Side-chain changes in a minibinder against the Death-on-curing protein of Clostridium botulinum

The starting design was an 85-residue helical minibinder, modelled against Death-on-curing protein from Clostridium botulinum. Every structure and every verdict on binding here came from a computed prediction, and nothing was measured.

Target: MIIETLDKEDIFLIHQQTIEEFGGELGHFDNTDGKVQSILSQQYPSFGYEKYPTIFNKASMLMYFFIKGHCFRDGNKRVGLTVAKVFLGINGIELDLTNEQAIQLTLGIASCTLRNIQIDKFIFEDLTSILEDNSYYEE

Starting binder: MEEEEESEDDVEEVLKDADFIEALEDDHELDGDEFRKRLRKIRKALRKAKSSGNSEAKSIRRLLLLLYIYFILNSWKSSTDLADL

Predicted starting complex, target first:
């Protein structure tokens, strides 16, 4: 099965829509394009190695890095959650979290520090499991 | 080729249907089952367009993306906690 991936234009559209709907500042930083592209490149193998081989690995990677990556002035948490749901959705998978679950998951990711690599690895493994356990395939 | 004409007809049907859905949702809450039915139709058209090399595959994909974003964000309007993320 070929996994549908996201591109930079998809991310900017998601960001624009979340800001238009719920408010915040639309502005970019000078390095926004580079950061977004760096995250998106993780959807693909590098030097024949695929760090995120499963669809749920990829969804959790996108969610985690868009929440933590500070690509935008505002809306990074909303972008990360929305990106995960959109990525799974275009692949025929519905992520079914209650609003309370989505909030707690998103805030849990956001509260982690980047210098804490062992926690990041543990949270990533847990995140992948949470996404998979709360998803179902649509026809 | 005749395959390209058949693929274009399927793509055009999907694009017209999705345009109507987007217009309606700007004004009102849409039934989740109706949304899922239309999304399934668009996903099917996208798979067909990609497998046949139809030049509209990128447009269908963008439409699918827009509708999915709308559905997700609209489901959050009833939750101020999600909006404050």

The binder laid its third helix across the target's helices, with Leu64, Leu65, Ile69, Ile72 and Leu73 against a surface that included the target's Leu13, Ile14, Val86 and Ile90. Further along, binder Trp76 and the C-terminal residues met the target's Phe22 and Ile103. Basic side chains from the binder's second and third helices paired with acidic target residues. Each trial was compared with the parent, meaning the best design up to that point.

The first trial changed Ile69 to methionine, where the binder's third helix rested on the target's Leu13, Ile14 and Gln17. The binder bearing Ile69Met was predicted to engage the target about as tightly as the parent, which stayed in place. Methionine reached the same residues, so a flexible nonpolar chain could apparently stand in for a branched one.

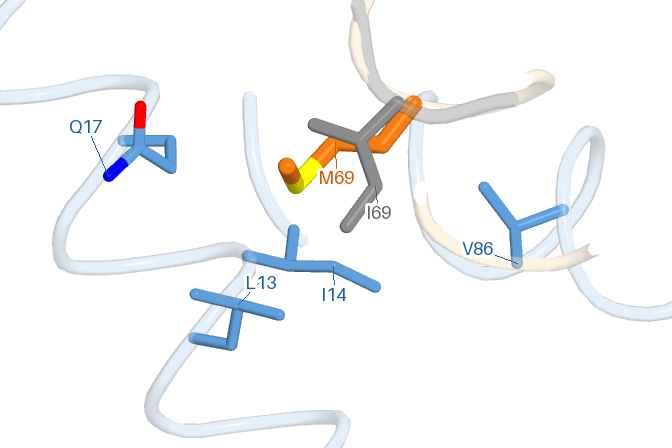
Ile69Met beside the target's Leu13, Ile14, Gln17 and Val86, with the old side chain gray, the new one orange and target residues blue. The close-ups each come from a single predicted structure, whose polar contacts are dashed; the text goes by what most predictions agree on, which may be fewer bonds.

The next trial combined Arg36Ala, Arg61Lys and Ser79Val. Arg36 had formed a salt bridge with the target's Glu94, Arg61 had bonded to its Thr5 backbone and Asp10, and Ser79, in a loop, had only grazed its Asn99. Per the model, binding moved downward, and the set was dropped. Lys61 kept the arginine's partners and Val79 settled against Asn99, but Ala36 held nothing. The missing salt bridge was a plausible cause, although the changes were not separated.

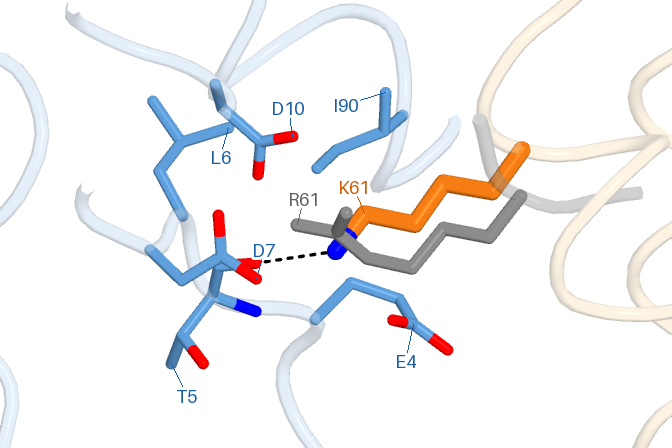
Arg61Lys with the target's Glu4, Thr5, Leu6, Asp7, Asp10 and Ile90.

Arg36Tyr, Arg43Leu and Ala83Trp followed together. On the second helix, Arg36 had paired with the target's Glu94, and Arg43 had lain against its Gly92 and paired with Glu138. Ala83, on the fourth helix, had touched target Phe22. These changes weakened predicted binding and were discarded. Tyr36 found no lasting partner, Leu43 lay against the target's Gly89 and Glu138, and Trp83 reached its Phe22 and Arg78. Removing positive charge opposite glutamates may have outweighed the added packing, but no single change could be blamed.

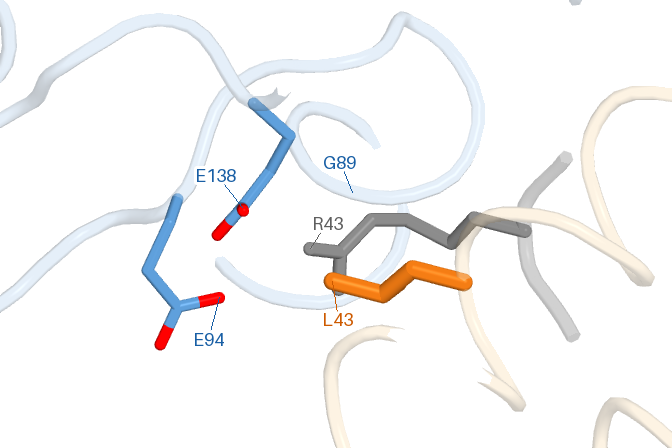
Arg43Leu with the target's Gly89, Glu94 and Glu138, the old binder laid onto the new pose.

Leu65Val shortened a third-helix residue that had sat against the target's Asp10 and Val86. Against the parent, its predicted binding was stronger, and it became the new parent. Val65 kept only the Asp10 contact. Elsewhere, binder Arg61 gained a salt bridge to target Asp7, and Arg40 replaced Arg43 as the partner of target Glu138. The smaller side chain may have let the helix seat more comfortably, since its own contacts did not explain the gain.

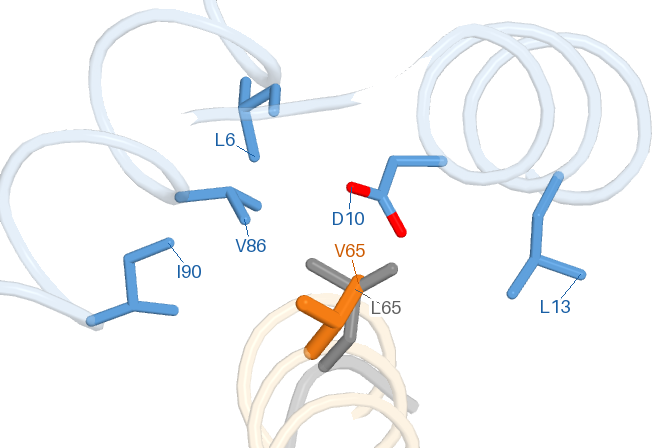
Leu65Val among the target's Leu6, Asp10, Leu13, Val86 and Ile90.

Arg61Gln removed the charge from a residue that now paired with the target's Asp7 and Asp10 and hydrogen-bonded to its Thr5 backbone. The change was binding-neutral in the prediction and was not kept. Glutamine held on to the Thr5 backbone and hydrogen-bonded to Asp10, which suggested that a good donor could serve here without a positive charge.

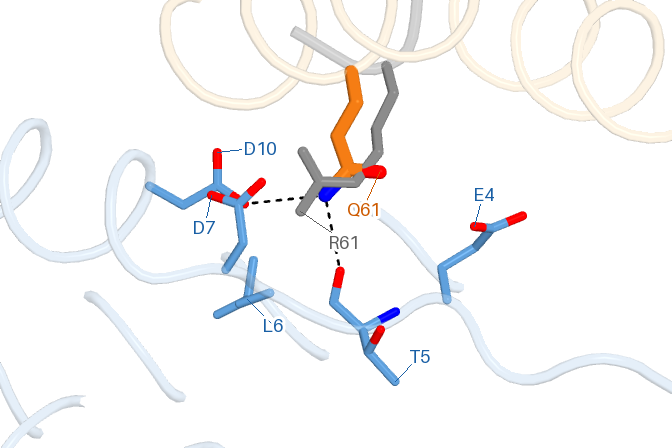
Arg61Gln facing the target's Glu4, Thr5, Leu6, Asp7 and Asp10.

Leu46Ile altered a second-helix residue that had just brushed the target's Glu4. Its effect on predicted binding was detrimental, so leucine stayed. Ile46 had no persistent target contact, and the bridge from binder Arg61 to target Asp7 disappeared. Isoleucine branches next to the backbone and suits a helix less well than leucine, so the cost may have arisen within the binder.

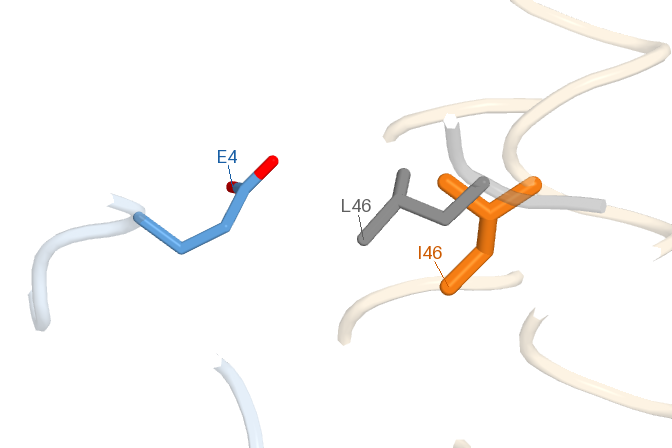
Leu46Ile near the target's Glu4.

Tyr68Arg replaced a third-helix ring that had covered the target's Val86, Gly89 and Ile90 and hydrogen-bonded to the Gly89 backbone. The binder bearing it was predicted to hold the target less tightly than the parent and was set aside. Arginine preserved the Gly89 contacts and added a salt bridge to target Glu138, but no longer covered Val86 or Ile90. That nonpolar packing was probably worth more than the new charge pair.

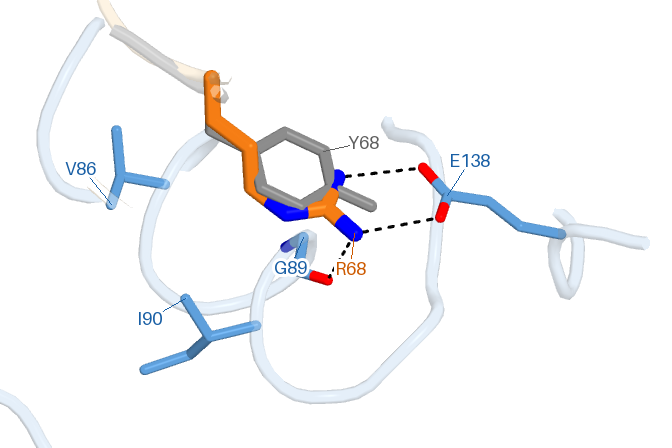
Tyr68Arg with the target's Val86, Gly89, Ile90 and Glu138.

Tyr68Ile put an aliphatic side chain in place of the same ring over the target's Val86, Gly89 and Ile90. Per the model, binding moved neither up nor down, and tyrosine remained. Isoleucine gave up the hydrogen bond but retained the packing. Read alongside the arginine result, this implied that covering the greasy patch mattered more than the hydrogen bond or the ring itself.

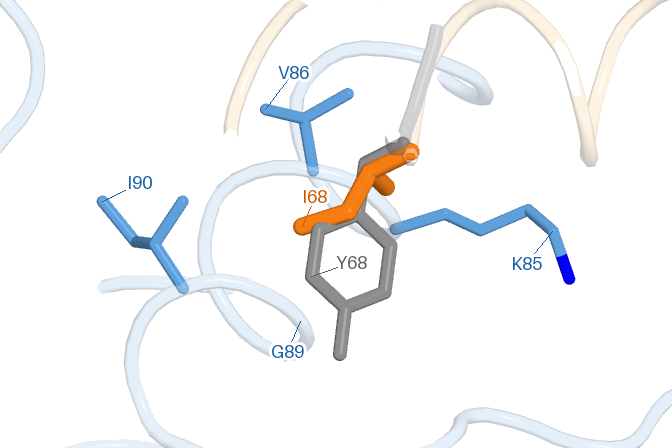
Tyr68Ile over the target's Lys85, Val86, Gly89 and Ile90.

Asp81Glu lengthened an acidic fourth-helix residue that had leaned on the target's Ile103. It left predicted binding as it was and was not adopted. Glutamate leaned on Ile103 too, and with no charged partner gained, the extra methylene seemed to have little to offer.

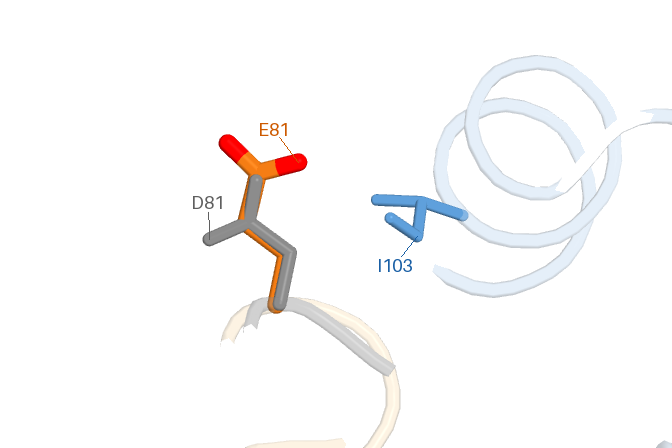
Asp81Glu beside the target's Ile103.

Leu46Pro returned to the leucine that had skimmed the target's Glu4. Compared with the parent, modelled binding was weaker, and the change was rejected. Proline made no stable target contact, and binder Lys50, a turn away, lost its salt bridge to Glu4. Proline lacks the backbone NH that a helix uses for hydrogen bonding, so, as with isoleucine, a disturbed second helix was a reasonable explanation.

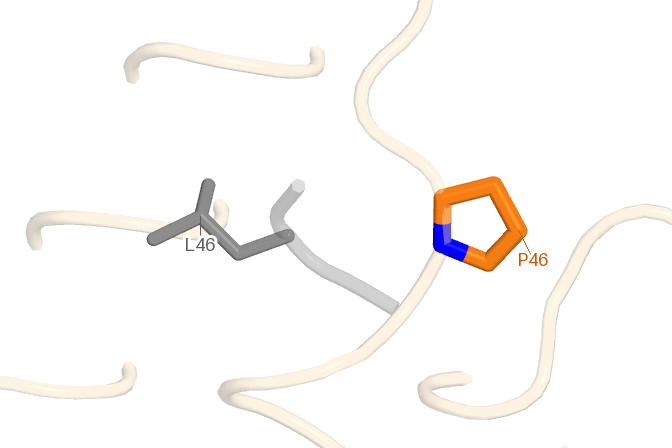
Leu46Pro, with the old binder laid onto the new pose and no target residue near enough to draw.

Ile69Met was then tried on the parent carrying Val65, where isoleucine still touched the target's Leu13, Ile14 and Gln17. It was again predicted to be binding-neutral and was left out. Methionine once more matched those contacts, so shortening its neighbor had apparently created no need for a longer chain here.

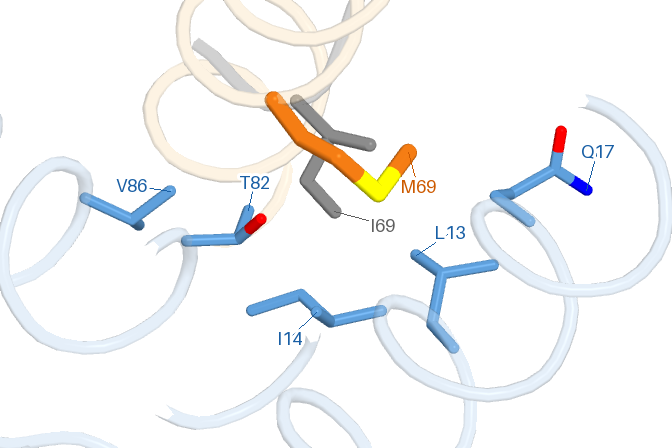
Ile69Met with the target's Leu13, Ile14, Gln17, Thr82 and Val86.

Lys50Arg, Arg61Lys and Ile69Val came as a set. Lys50 had paired with the target's Glu4, Arg61 had held its Thr5 backbone, Asp7 and Asp10, and Ile69 had rested on its Leu13, Ile14 and Gln17. The effect on computed binding was favorable, and all three passed into the new parent. Both basic replacements kept their salt bridges. Val69 let go of Leu13, while binder Val65 now reached target Val86. A closer fit of the third helix was possible, but the credit could not be divided. Since Lys61 appeared in both a losing and a winning set, neither result said much about it alone.

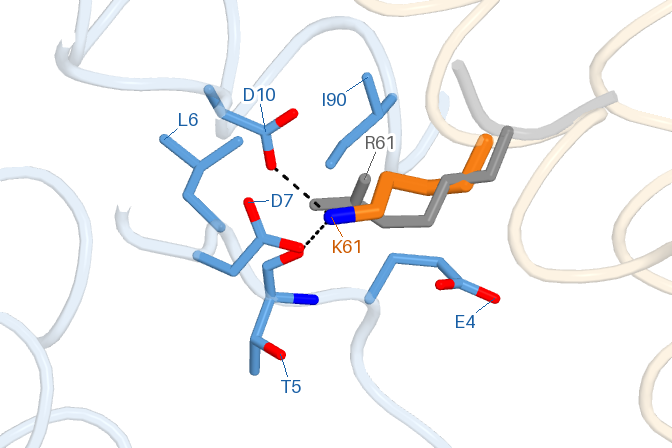
Arg61Lys alongside the target's Glu4, Thr5, Leu6, Asp7, Asp10 and Ile90.

Leu64Thr, Val65Met and Leu85Arg were made together. Leu64 had touched the target's Ile90, and Val65 its Asp10 and Val86. The binder's terminal Leu85 had nestled against target Arg78, Thr106 and Leu107, with a backbone hydrogen bond to Arg78. This design was predicted to engage the target far less tightly than the parent and was abandoned. The model could not place it reliably, so there were no new contacts to read. Polarity at 64, bulk at 65 or a positive charge near target Arg78 could each have contributed.

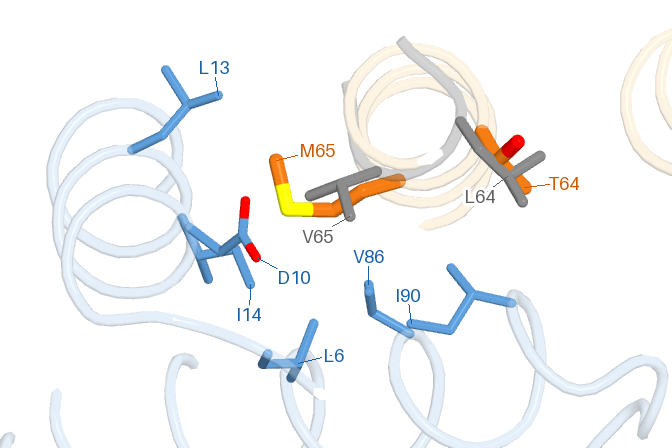
Val65Met and Leu64Thr with the target's Leu6, Asp10, Leu13, Ile14, Val86 and Ile90.

Leu82Phe enlarged a fourth-helix residue that had contacted the target's Asn99 and Ile103. Per the model, binding moved upward, and this design took over as parent. The ring kept Ile103 and reached the target's Phe22, Arg78 and Leu81, while binder Trp76 picked up its Asn99, Ala102 and Ile103. Phenylalanine probably filled a largely nonpolar hollow that leucine had left partly empty. The gain came even though binder Arg62 lost salt bridges to target Asp7 and Asp10.

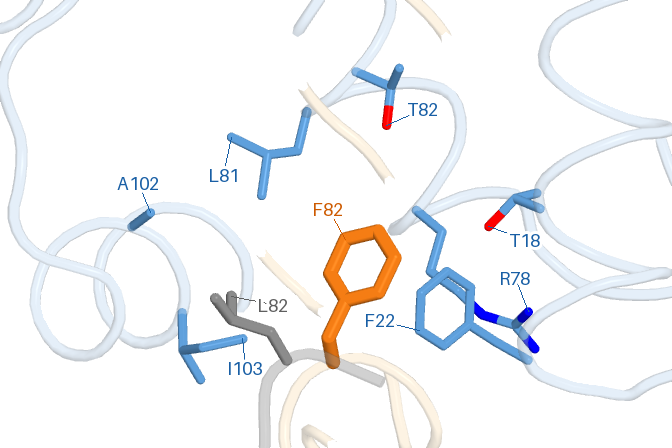
Leu82Phe among the target's Thr18, Phe22, Arg78, Leu81, Thr82, Ala102 and Ile103.

Lys77Arg exchanged basic residues in a binder loop, where the lysine had only glanced off the target's Phe22. It left predicted binding unchanged, and lysine was retained. Arginine made the same marginal contact, as might be expected of a position at the rim.

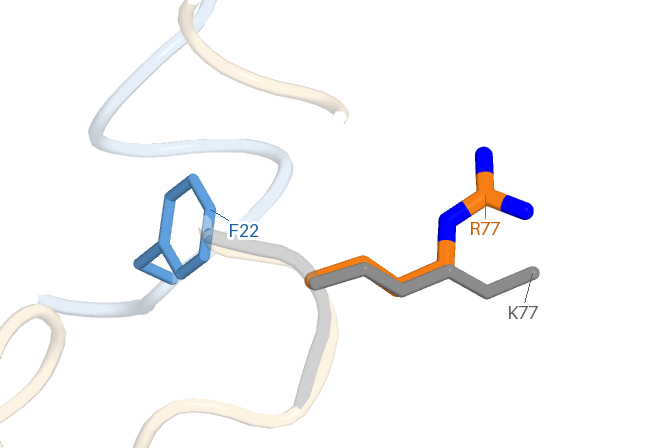
Lys77Arg near the target's Phe22.

Ala45Ile added bulk at a second-helix position with no regular target contact. Against the parent, predicted binding was equivalent, and the change was not taken up. Isoleucine did not reach the target either. Binder Arg62 regained a salt bridge to target Asp10, to no evident benefit.

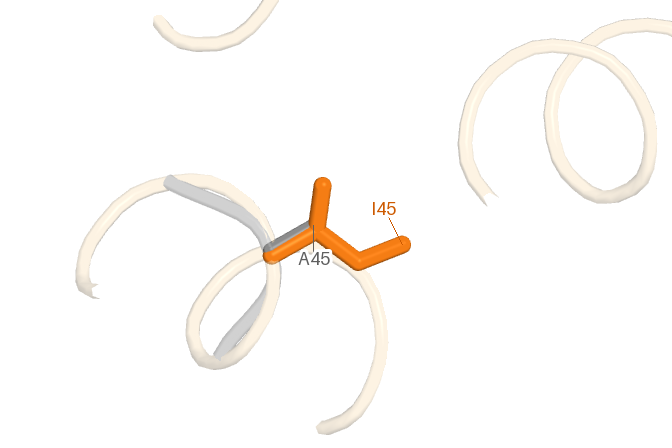
Ala45Ile, with no target residue close enough to be shown.

The best design overall carried Lys50Arg, Arg61Lys, Leu65Val, Ile69Val and Leu82Phe. Its predicted binding was far better than that of the start, and its interface was modelled with confidence.

Final binder: MEEEEESEDDVEEVLKDADFIEALEDDHELDGDEFRKRLRKIRKALRKARSSGNSEAKSIKRLLVLLYVYFILNSWKSSTDFADL

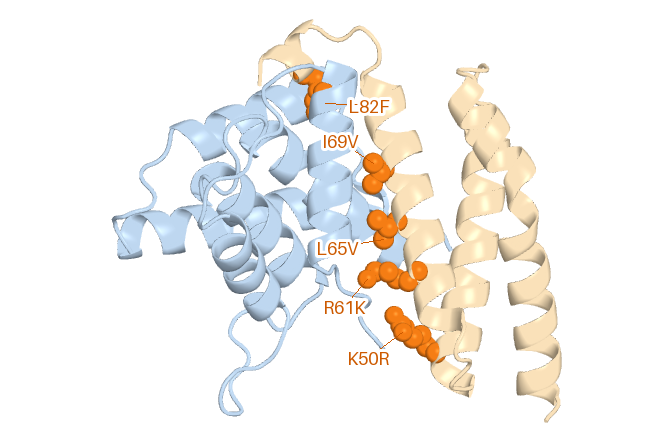
The final complex, with the target pale blue, the binder pale orange and side chains that differ from the start as orange spheres.

The predictions favored a nonpolar face on the binder's third helix, sized to fit. That meant valine over leucine at 65, valine, isoleucine or methionine at 69, and tyrosine or isoleucine at 68 to cover the target's Val86 and Ile90. Binder Leu64, Ile72 and Leu73 completed this face, though none was varied alone. Added bulk paid off at binder position 82, where phenylalanine joined Trp76 against the target's Phe22, Leu81 and Ile103, with binder Leu85 packed nearby.

Around that core, the predictions favored a hydrogen-bond donor at binder position 61 for the target's Thr5 and Asp10. The best design also kept basic residues at 36, 40, 47 and 50, facing the target's Glu94, Glu138, Glu139 and Glu4. The changes tried at binder positions 45, 77 and 81 offered nothing. The predictions argued against isoleucine or proline at 46 and against trading nonpolar cover for charge at 68. On the weaker evidence of combined changes, they also discouraged stripping arginines from the second helix or making the nonpolar anchors at 64 and 85 polar.